Refining a nanobody against an antibiotic biosynthesis monooxygenase

The starting design is a 124-residue nanobody set against the strands of its target, an antibiotic biosynthesis monooxygenase (possibly a single domain) from a Gammaproteobacteria bacterium. All complexes here are computer models, and all binding outcomes are predictions drawn from them, not measurements.

Target sequence: MAVVLTGYIKVSRSERRVIQQHLAQHIQNTRQEAGCLAFEVNQSAEDDCVFTVFECFKDQAAFESHQARVKVSLWGEISRNAERVYSIETRDAATSVKAL

Starting binder: QVQLVESGGGLVQAGGSLRLSCAASRRIGDRFAVAWFRQAPGKEREFVAKIQWRFGFPTYGDSVKGRFTISRDKGKNTVYLQMDSLKPEDTAVYYCAAHELRPYRIVTEEDYYWGQGTQVTVSS

Structure prediction before any mutation:
């Protein structure tokens, strides 16, 4: 079951530049994780303190490994105060949602 | 409790276009997302598109990327799905669904507020 995360982070104006400076390395580090299928982070054209996030991991274990690595990483430290507003779902062909 | 009502479904020829609407019974909060799902006969329900309410950031399923556009109008409390270049395989009941956005929590089917669905039929 793939894990798909969509949403955004919002950072303070004072933190915006340091987030921008470290974003490329964070993306590279995440894309190198064995279970990472997709990882995209883009600064919003409408609000430069907002960064859109799209993540896809092959399974829940890969997603949890990613979260554990980020928690102790430089990125985790510099982004610790970011507002995180996410939708996290499993992508499972066998999971059905009834229409009632 | 929010209620969602889909409209705009119908019959259309392949290559055509259709626009679905999803009206909410009360104001959708900035910490919500609204999604479209579809279910074709004999298939599991499939994710189509999702839009974050506050800033309008969209995401799409692979099968519709580039052909479908999700949007919202905060003033009308409504989400739209513009479906272009329709194919017979897009034939399905389309459902609007909303959920509260929460960090670090995997969304389950019970977290969604579901509409009743609208039928889209694409003839060849």

Residues are numbered sequentially along each chain, not by an antibody scheme. The binder's CDR3 runs along the target strand from E83 to R91, with V107 pairing backbone to backbone with target I88. In CDR2, F55 and F57 rest against target Y8 and V50, while R31 in CDR1 forms a salt bridge with target E83. Each round makes a change to the current lead, the best design so far.

1. Would T59->W, in CDR2, leave the binder binding any differently from the starting design? Prediction: yes, far more strongly. Threonine packs only against target T6. Tryptophan keeps that contact, reaches target G7, F54 and K98, and hydrogen bonds to the backbone of target V53. Its broad ring, which carries a hydrogen-bond donor, seems well matched to this patch. The change is carried forward.

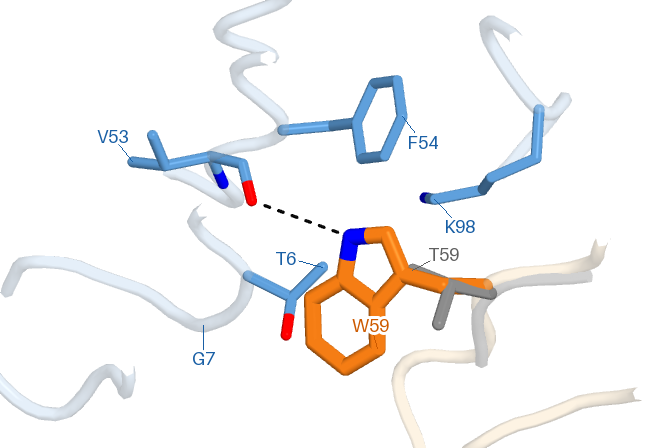
T59->W beside target T6, G7, V53, F54 and K98, with the old side chain gray, the new one orange and target residues blue. These views use one predicted model apiece and draw its polar contacts as dashes; the text goes by what most predictions agree on, which may be fewer bonds.

2. Is the L101->P variant, in CDR3, going to bind the target worse? Prediction: no, better. Leucine lies against target V85 and Y86, proline against Y86 and S87. Binder R54 regains a salt bridge with target E83, although R102 loses its backbone hydrogen bond to target Y86. The compact, rigid proline may help shape the loop for this strand. It joins W59 in the current lead.

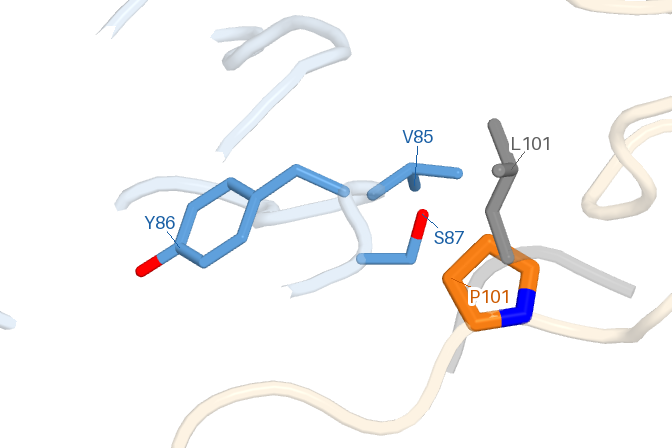
L101->P with target V85, Y86 and S87.

3. Is binding lower or higher after W59->L in CDR2? Prediction: much lower. Leucine gives up the packing on target T6, G7 and F54 and touches T95, in a target loop, instead. Being hydrophobic is evidently not enough here; the reach and flat shape of tryptophan probably matter. W59 stays.

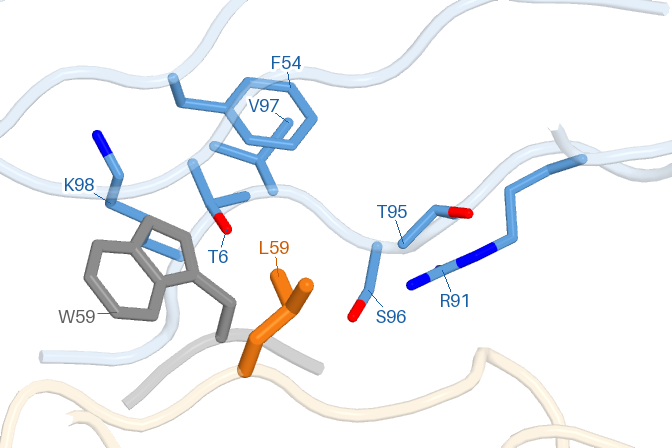
W59->L among target T6, F54, R91 and T95 to K98.

4. Should W59->T, which restores the starting residue, be considered a gain-of-binding change? Prediction: no, it loses binding. Threonine holds on to target T6 but cannot reach G7 or F54. The loss is milder than with leucine, perhaps because the T6 contact survives. Tryptophan is the favored residue of the three and is kept.

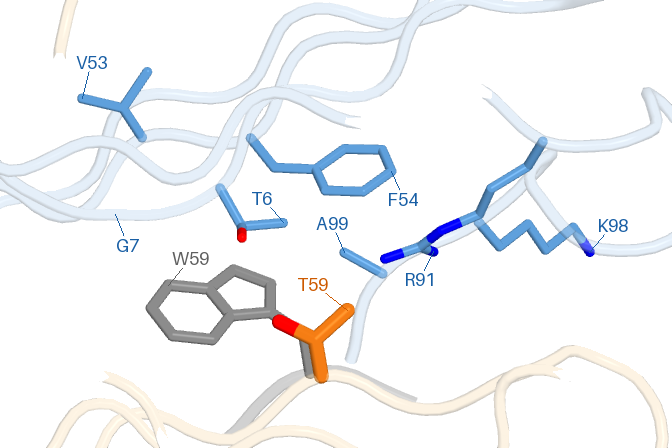
W59->T with target T6, G7, V53, F54, R91, K98 and A99.

5. Would Q52->L, in CDR2, make the binder bind any differently from the current lead? Prediction: yes, more weakly. Leucine still packs on target Y8 and even adds G7, but binder R54 loses its hydrogen bond to target Y8 and R31 leaves target V85. A polar glutamine may suit these surroundings better, though the contacts do not settle the cause. Q52 remains.

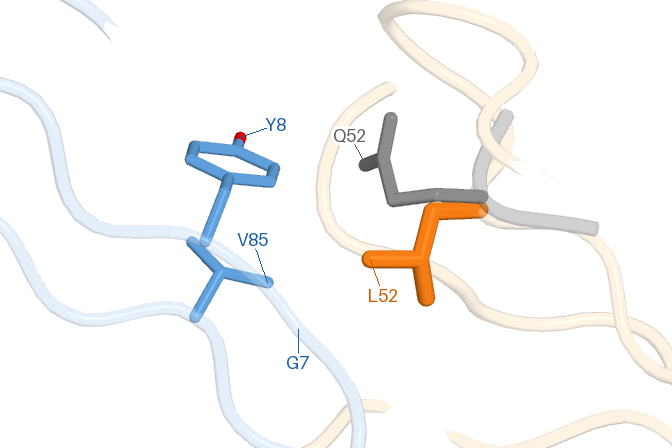
Q52->L next to target G7, Y8 and V85.

6. Is the P103->E variant, in CDR3, going to bind worse? Prediction: no, about equally. Proline packs on target Y86, whereas glutamate only grazes target R84, forming no salt bridge despite the opposite charges. The proline contact appears dispensable, but the change brings no advantage and is dropped.

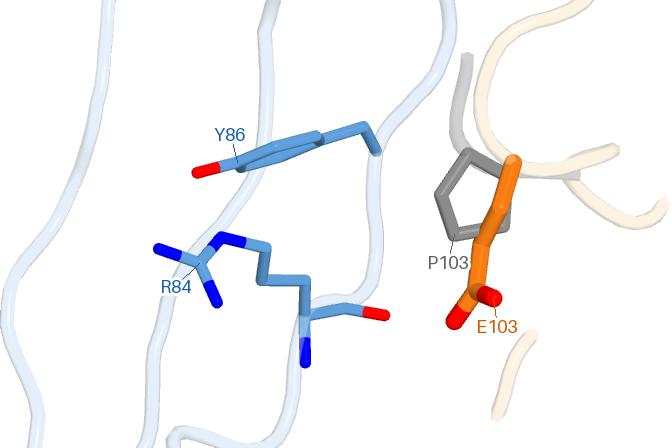
P103->E near target R84 and Y86.

7. Does R31->M, in CDR1, lower or raise binding? Prediction: it lowers it greatly. Arginine forms a salt bridge with target E83 and packs on V85. With methionine the complex has no reliable modelled arrangement, so new contacts cannot be read. The positive charge may help position the binder, yet round 6 loses the same salt bridge without penalty, so that bond is unlikely to be the whole explanation. R31 is retained.

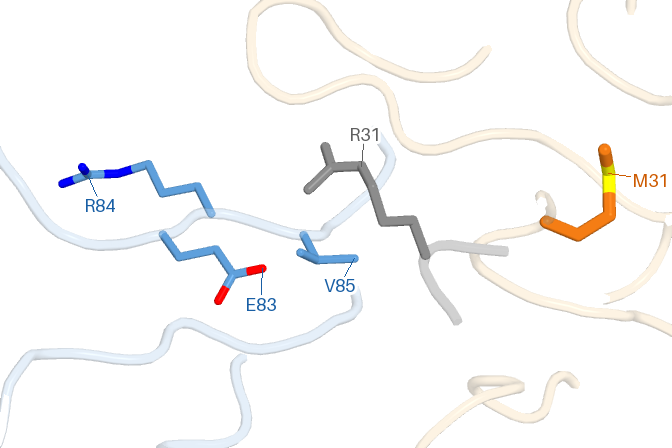
R31->M, with the variant laid onto the earlier design's pose, beside target E83, R84 and V85.

8. Does P58->A, in CDR2, count as a gain-of-binding change? Prediction: no, it is neutral. Neither residue keeps a consistent contact with the target, and the loop apparently does not need proline's rigidity here. The current lead is unchanged.

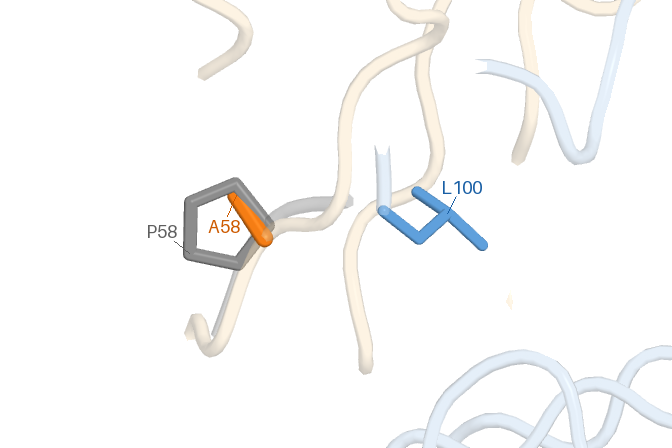
P58->A and target L100.

9. Would Y112->G, in CDR3, alter how the binder binds? Prediction: yes, it binds more weakly. Tyrosine hydrogen bonds to target E89, while glycine has no side chain to offer and makes no lasting contact. The lost bond is a likely cause, and glycine's flexibility may also loosen the loop. Y112 stays.

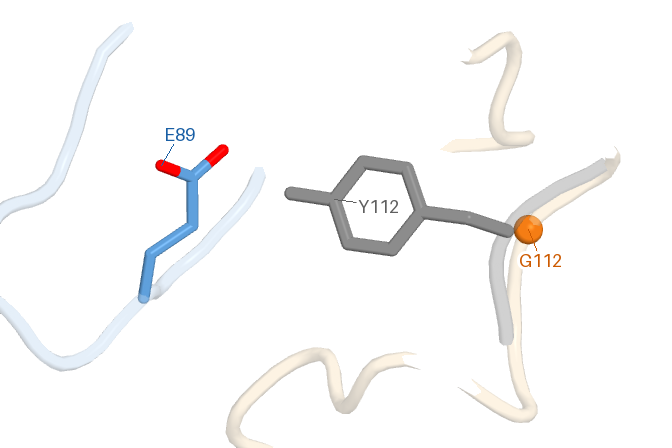
Y112->G opposite target E89.

10. Is the I106->V variant, in CDR3, going to bind worse? Prediction: no, about the same. Isoleucine packs on target I88 and T90, valine on I88 and E89. Both are branched and hydrophobic, and either seems able to cover this part of the strand. The current lead keeps isoleucine.

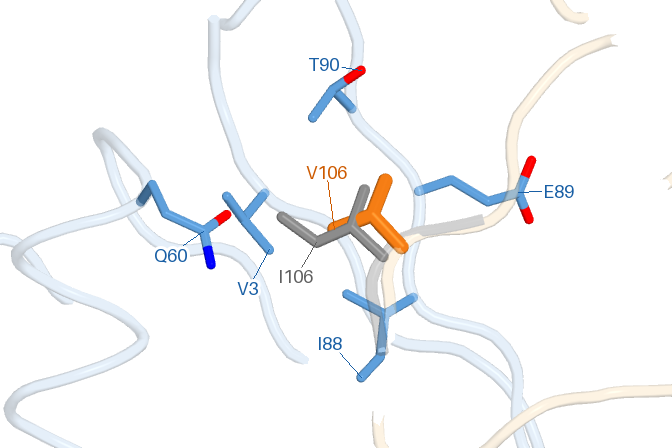
I106->V with target V3, Q60, I88, E89 and T90.

11. Is binding lower or higher after P103->L in CDR3? Prediction: neither; essentially the same. Leucine packs on target Y86 just as proline does. Binder R31 again loses its salt bridge with target E83 at no evident cost. With proline, glutamate and leucine faring alike, position 103 looks permissive. P103 remains.

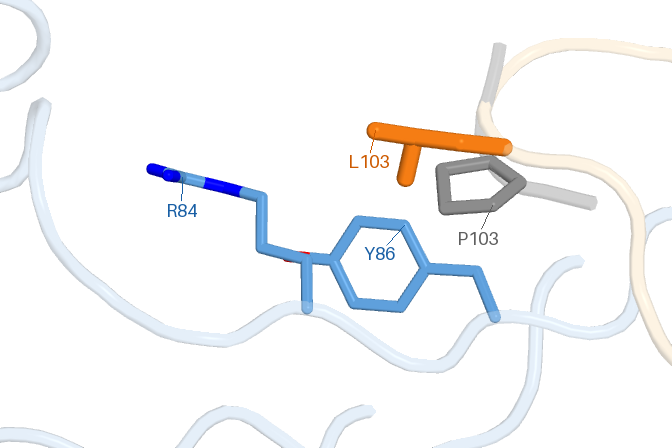
P103->L near target R84 and Y86.

12. Should P101->Y, in CDR3, be considered a gain-of-binding change? Prediction: no, it loses a great deal of binding. Tyrosine adds target V85 to proline's contacts with Y86 and S87, but the binder shifts on the target. Binder H99 loses its hydrogen bond to target S87, R54 its salt bridge with target E83, and P103 its packing on target Y86. A site that accepts leucine and prefers proline probably lacks room for a large aromatic ring. P101 is kept.

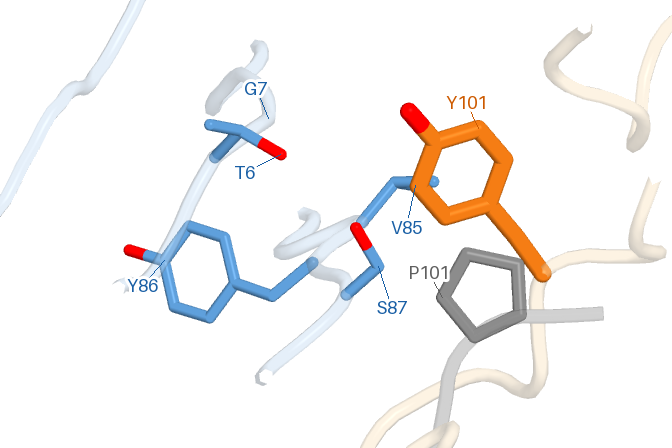
P101->Y among target T6, G7, V85, Y86 and S87.

13. Would F57->Q, in CDR2, leave binding any different from that of the current lead? Prediction: yes, far weaker. Phenylalanine lies across target Y8, S44, V50 and T52, and glutamine retains only T52. A flexible polar side chain seems a poor substitute for a flat ring on this partly hydrophobic surface. F57 stays.

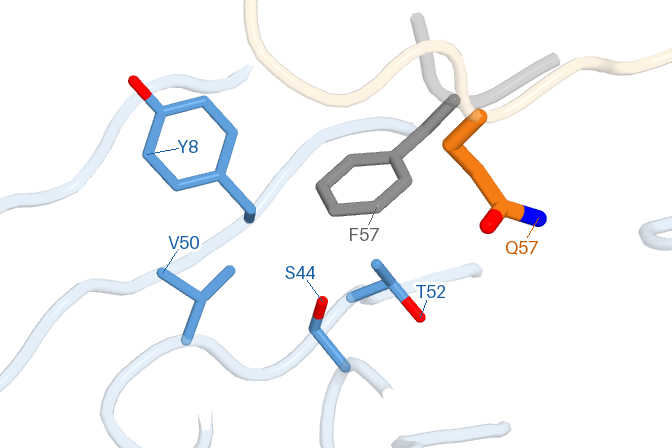
F57->Q against target Y8, S44, V50 and T52.

14. Is the Y104->T variant, in CDR3, going to bind worse? Prediction: no, about equally. Tyrosine only brushes target Q67, R84, Y86 and I88, and threonine has no persistent contact. Such glancing touches appear to contribute little, even from a large residue. The change is not adopted.

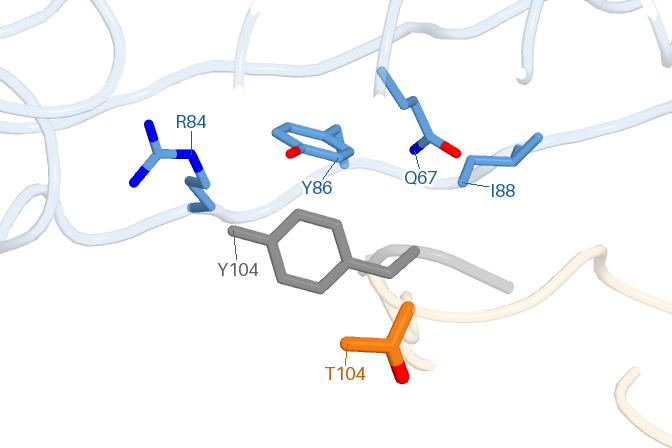
Y104->T with target Q67, R84, Y86 and I88.

15. Is binding lower or higher after H99->I in CDR3? Prediction: higher. Histidine packs on target S87 and hydrogen bonds to it, while isoleucine hardly meets it. The new contacts arise nearby: binder E100 gains a hydrogen bond to target S87 involving backbone, R102 regains backbone pairing with target Y86, and K50 packs on target T6. Isoleucine may let CDR3 settle better along the strand, outweighing the bonds lost by binder K50 to target S87 and by R54 to target Y8 and E83. I99 enters the current lead.

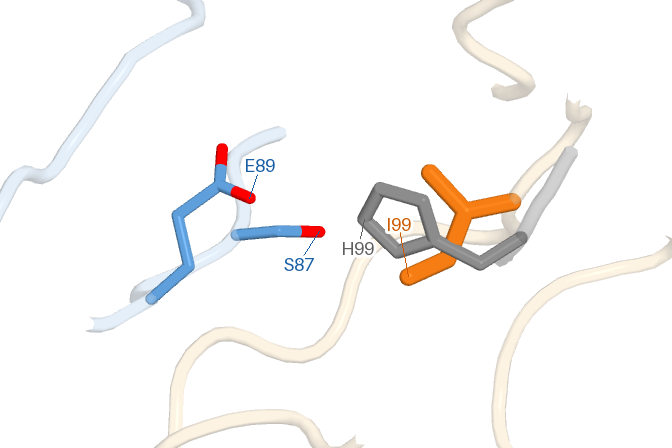
H99->I beside target S87 and E89.

16. Is K50->R, in CDR2, a gain-of-binding change? Prediction: no, it loses binding. Lysine packs on target T6 and hydrogen bonds to both its side chain and its backbone. Arginine keeps only the side-chain bond, adding packing on target S87 and a salt bridge with E89, but it also approaches the like-charged target R91. Binder E100 and R102 lose their hydrogen bonds to the target strand, suggesting that the bulkier group disturbs the fit of CDR3. K50 is retained.

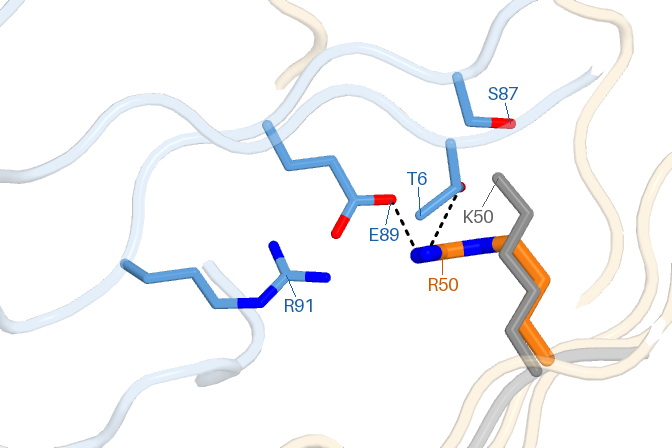
K50->R among target T6, S87, E89 and R91.

17. Would R102->K, in CDR3, make any difference to binding? Prediction: no, essentially none. Both residues make the same backbone hydrogen bonds with target Y86 and S87, which probably explains why swapping one long basic side chain for another matters so little. R102 stays.

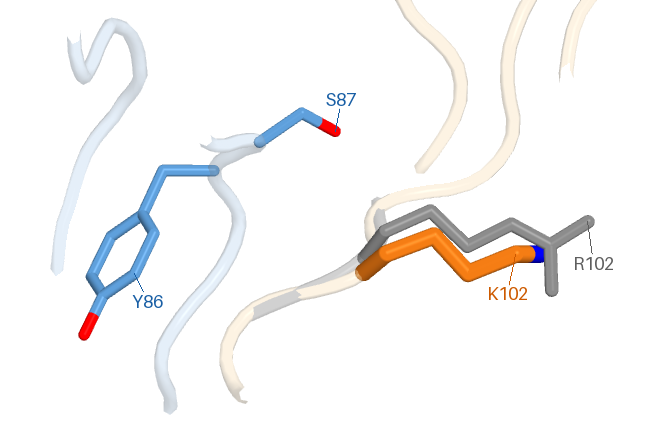
R102->K along target Y86 and S87.

18. Is the R54->E variant, in CDR2, going to bind worse? Prediction: no, about equally. Arginine sits near the like-charged target K10. Glutamate removes that pairing but forms no salt bridge of its own and merely skims target Y8. Charge at this position seems to matter little in the current lead, which keeps R54.

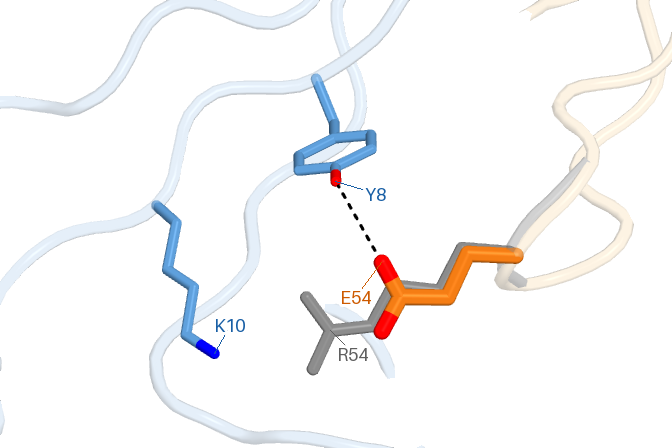
R54->E near target Y8 and K10.

The best design overall carries T59->W + L101->P + H99->I. It is predicted to bind far better than the starting design, with a confidently modelled interface.

Final binder: QVQLVESGGGLVQAGGSLRLSCAASRRIGDRFAVAWFRQAPGKEREFVAKIQWRFGFPWYGDSVKGRFTISRDKGKNTVYLQMDSLKPEDTAVYYCAAIEPRPYRIVTEEDYYWGQGTQVTVSS

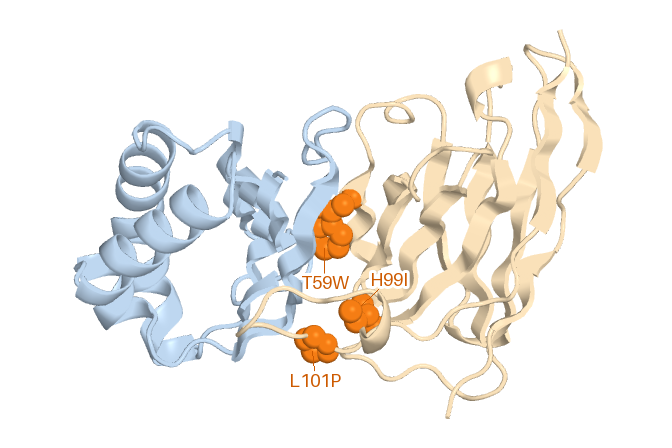
The final complex, with the target pale blue, the binder pale orange and the side chains that differ from the start as orange spheres.

For this target, the predictions favor aromatic side chains in CDR2: tryptophan at binder position 59 against target T6, G7, V53 and F54, and phenylalanine at 57 across target Y8, S44, V50 and T52. They also favor a CDR3 whose backbone pairs with target Y86 and I88, apparently helped by isoleucine at binder position 99 and proline at 101. Among the binder's polar residues, the preferred choices are arginine at 31 facing target E83, lysine at 50 on target T6, glutamine at 52 by target Y8, and tyrosine at 112 bonded to target E89.

Binder positions 54, 58, 102, 103, 104 and 106 tolerate the changes tried, though only similar residues are tested at 102 and 106. The predictions argue against shrinking W59, F57 or Y112, adding bulk at 50 or 101, and replacing R31 or Q52 with a hydrophobic residue. An extra contact or salt bridge is not expected to help if it unsettles CDR3 on the target strand.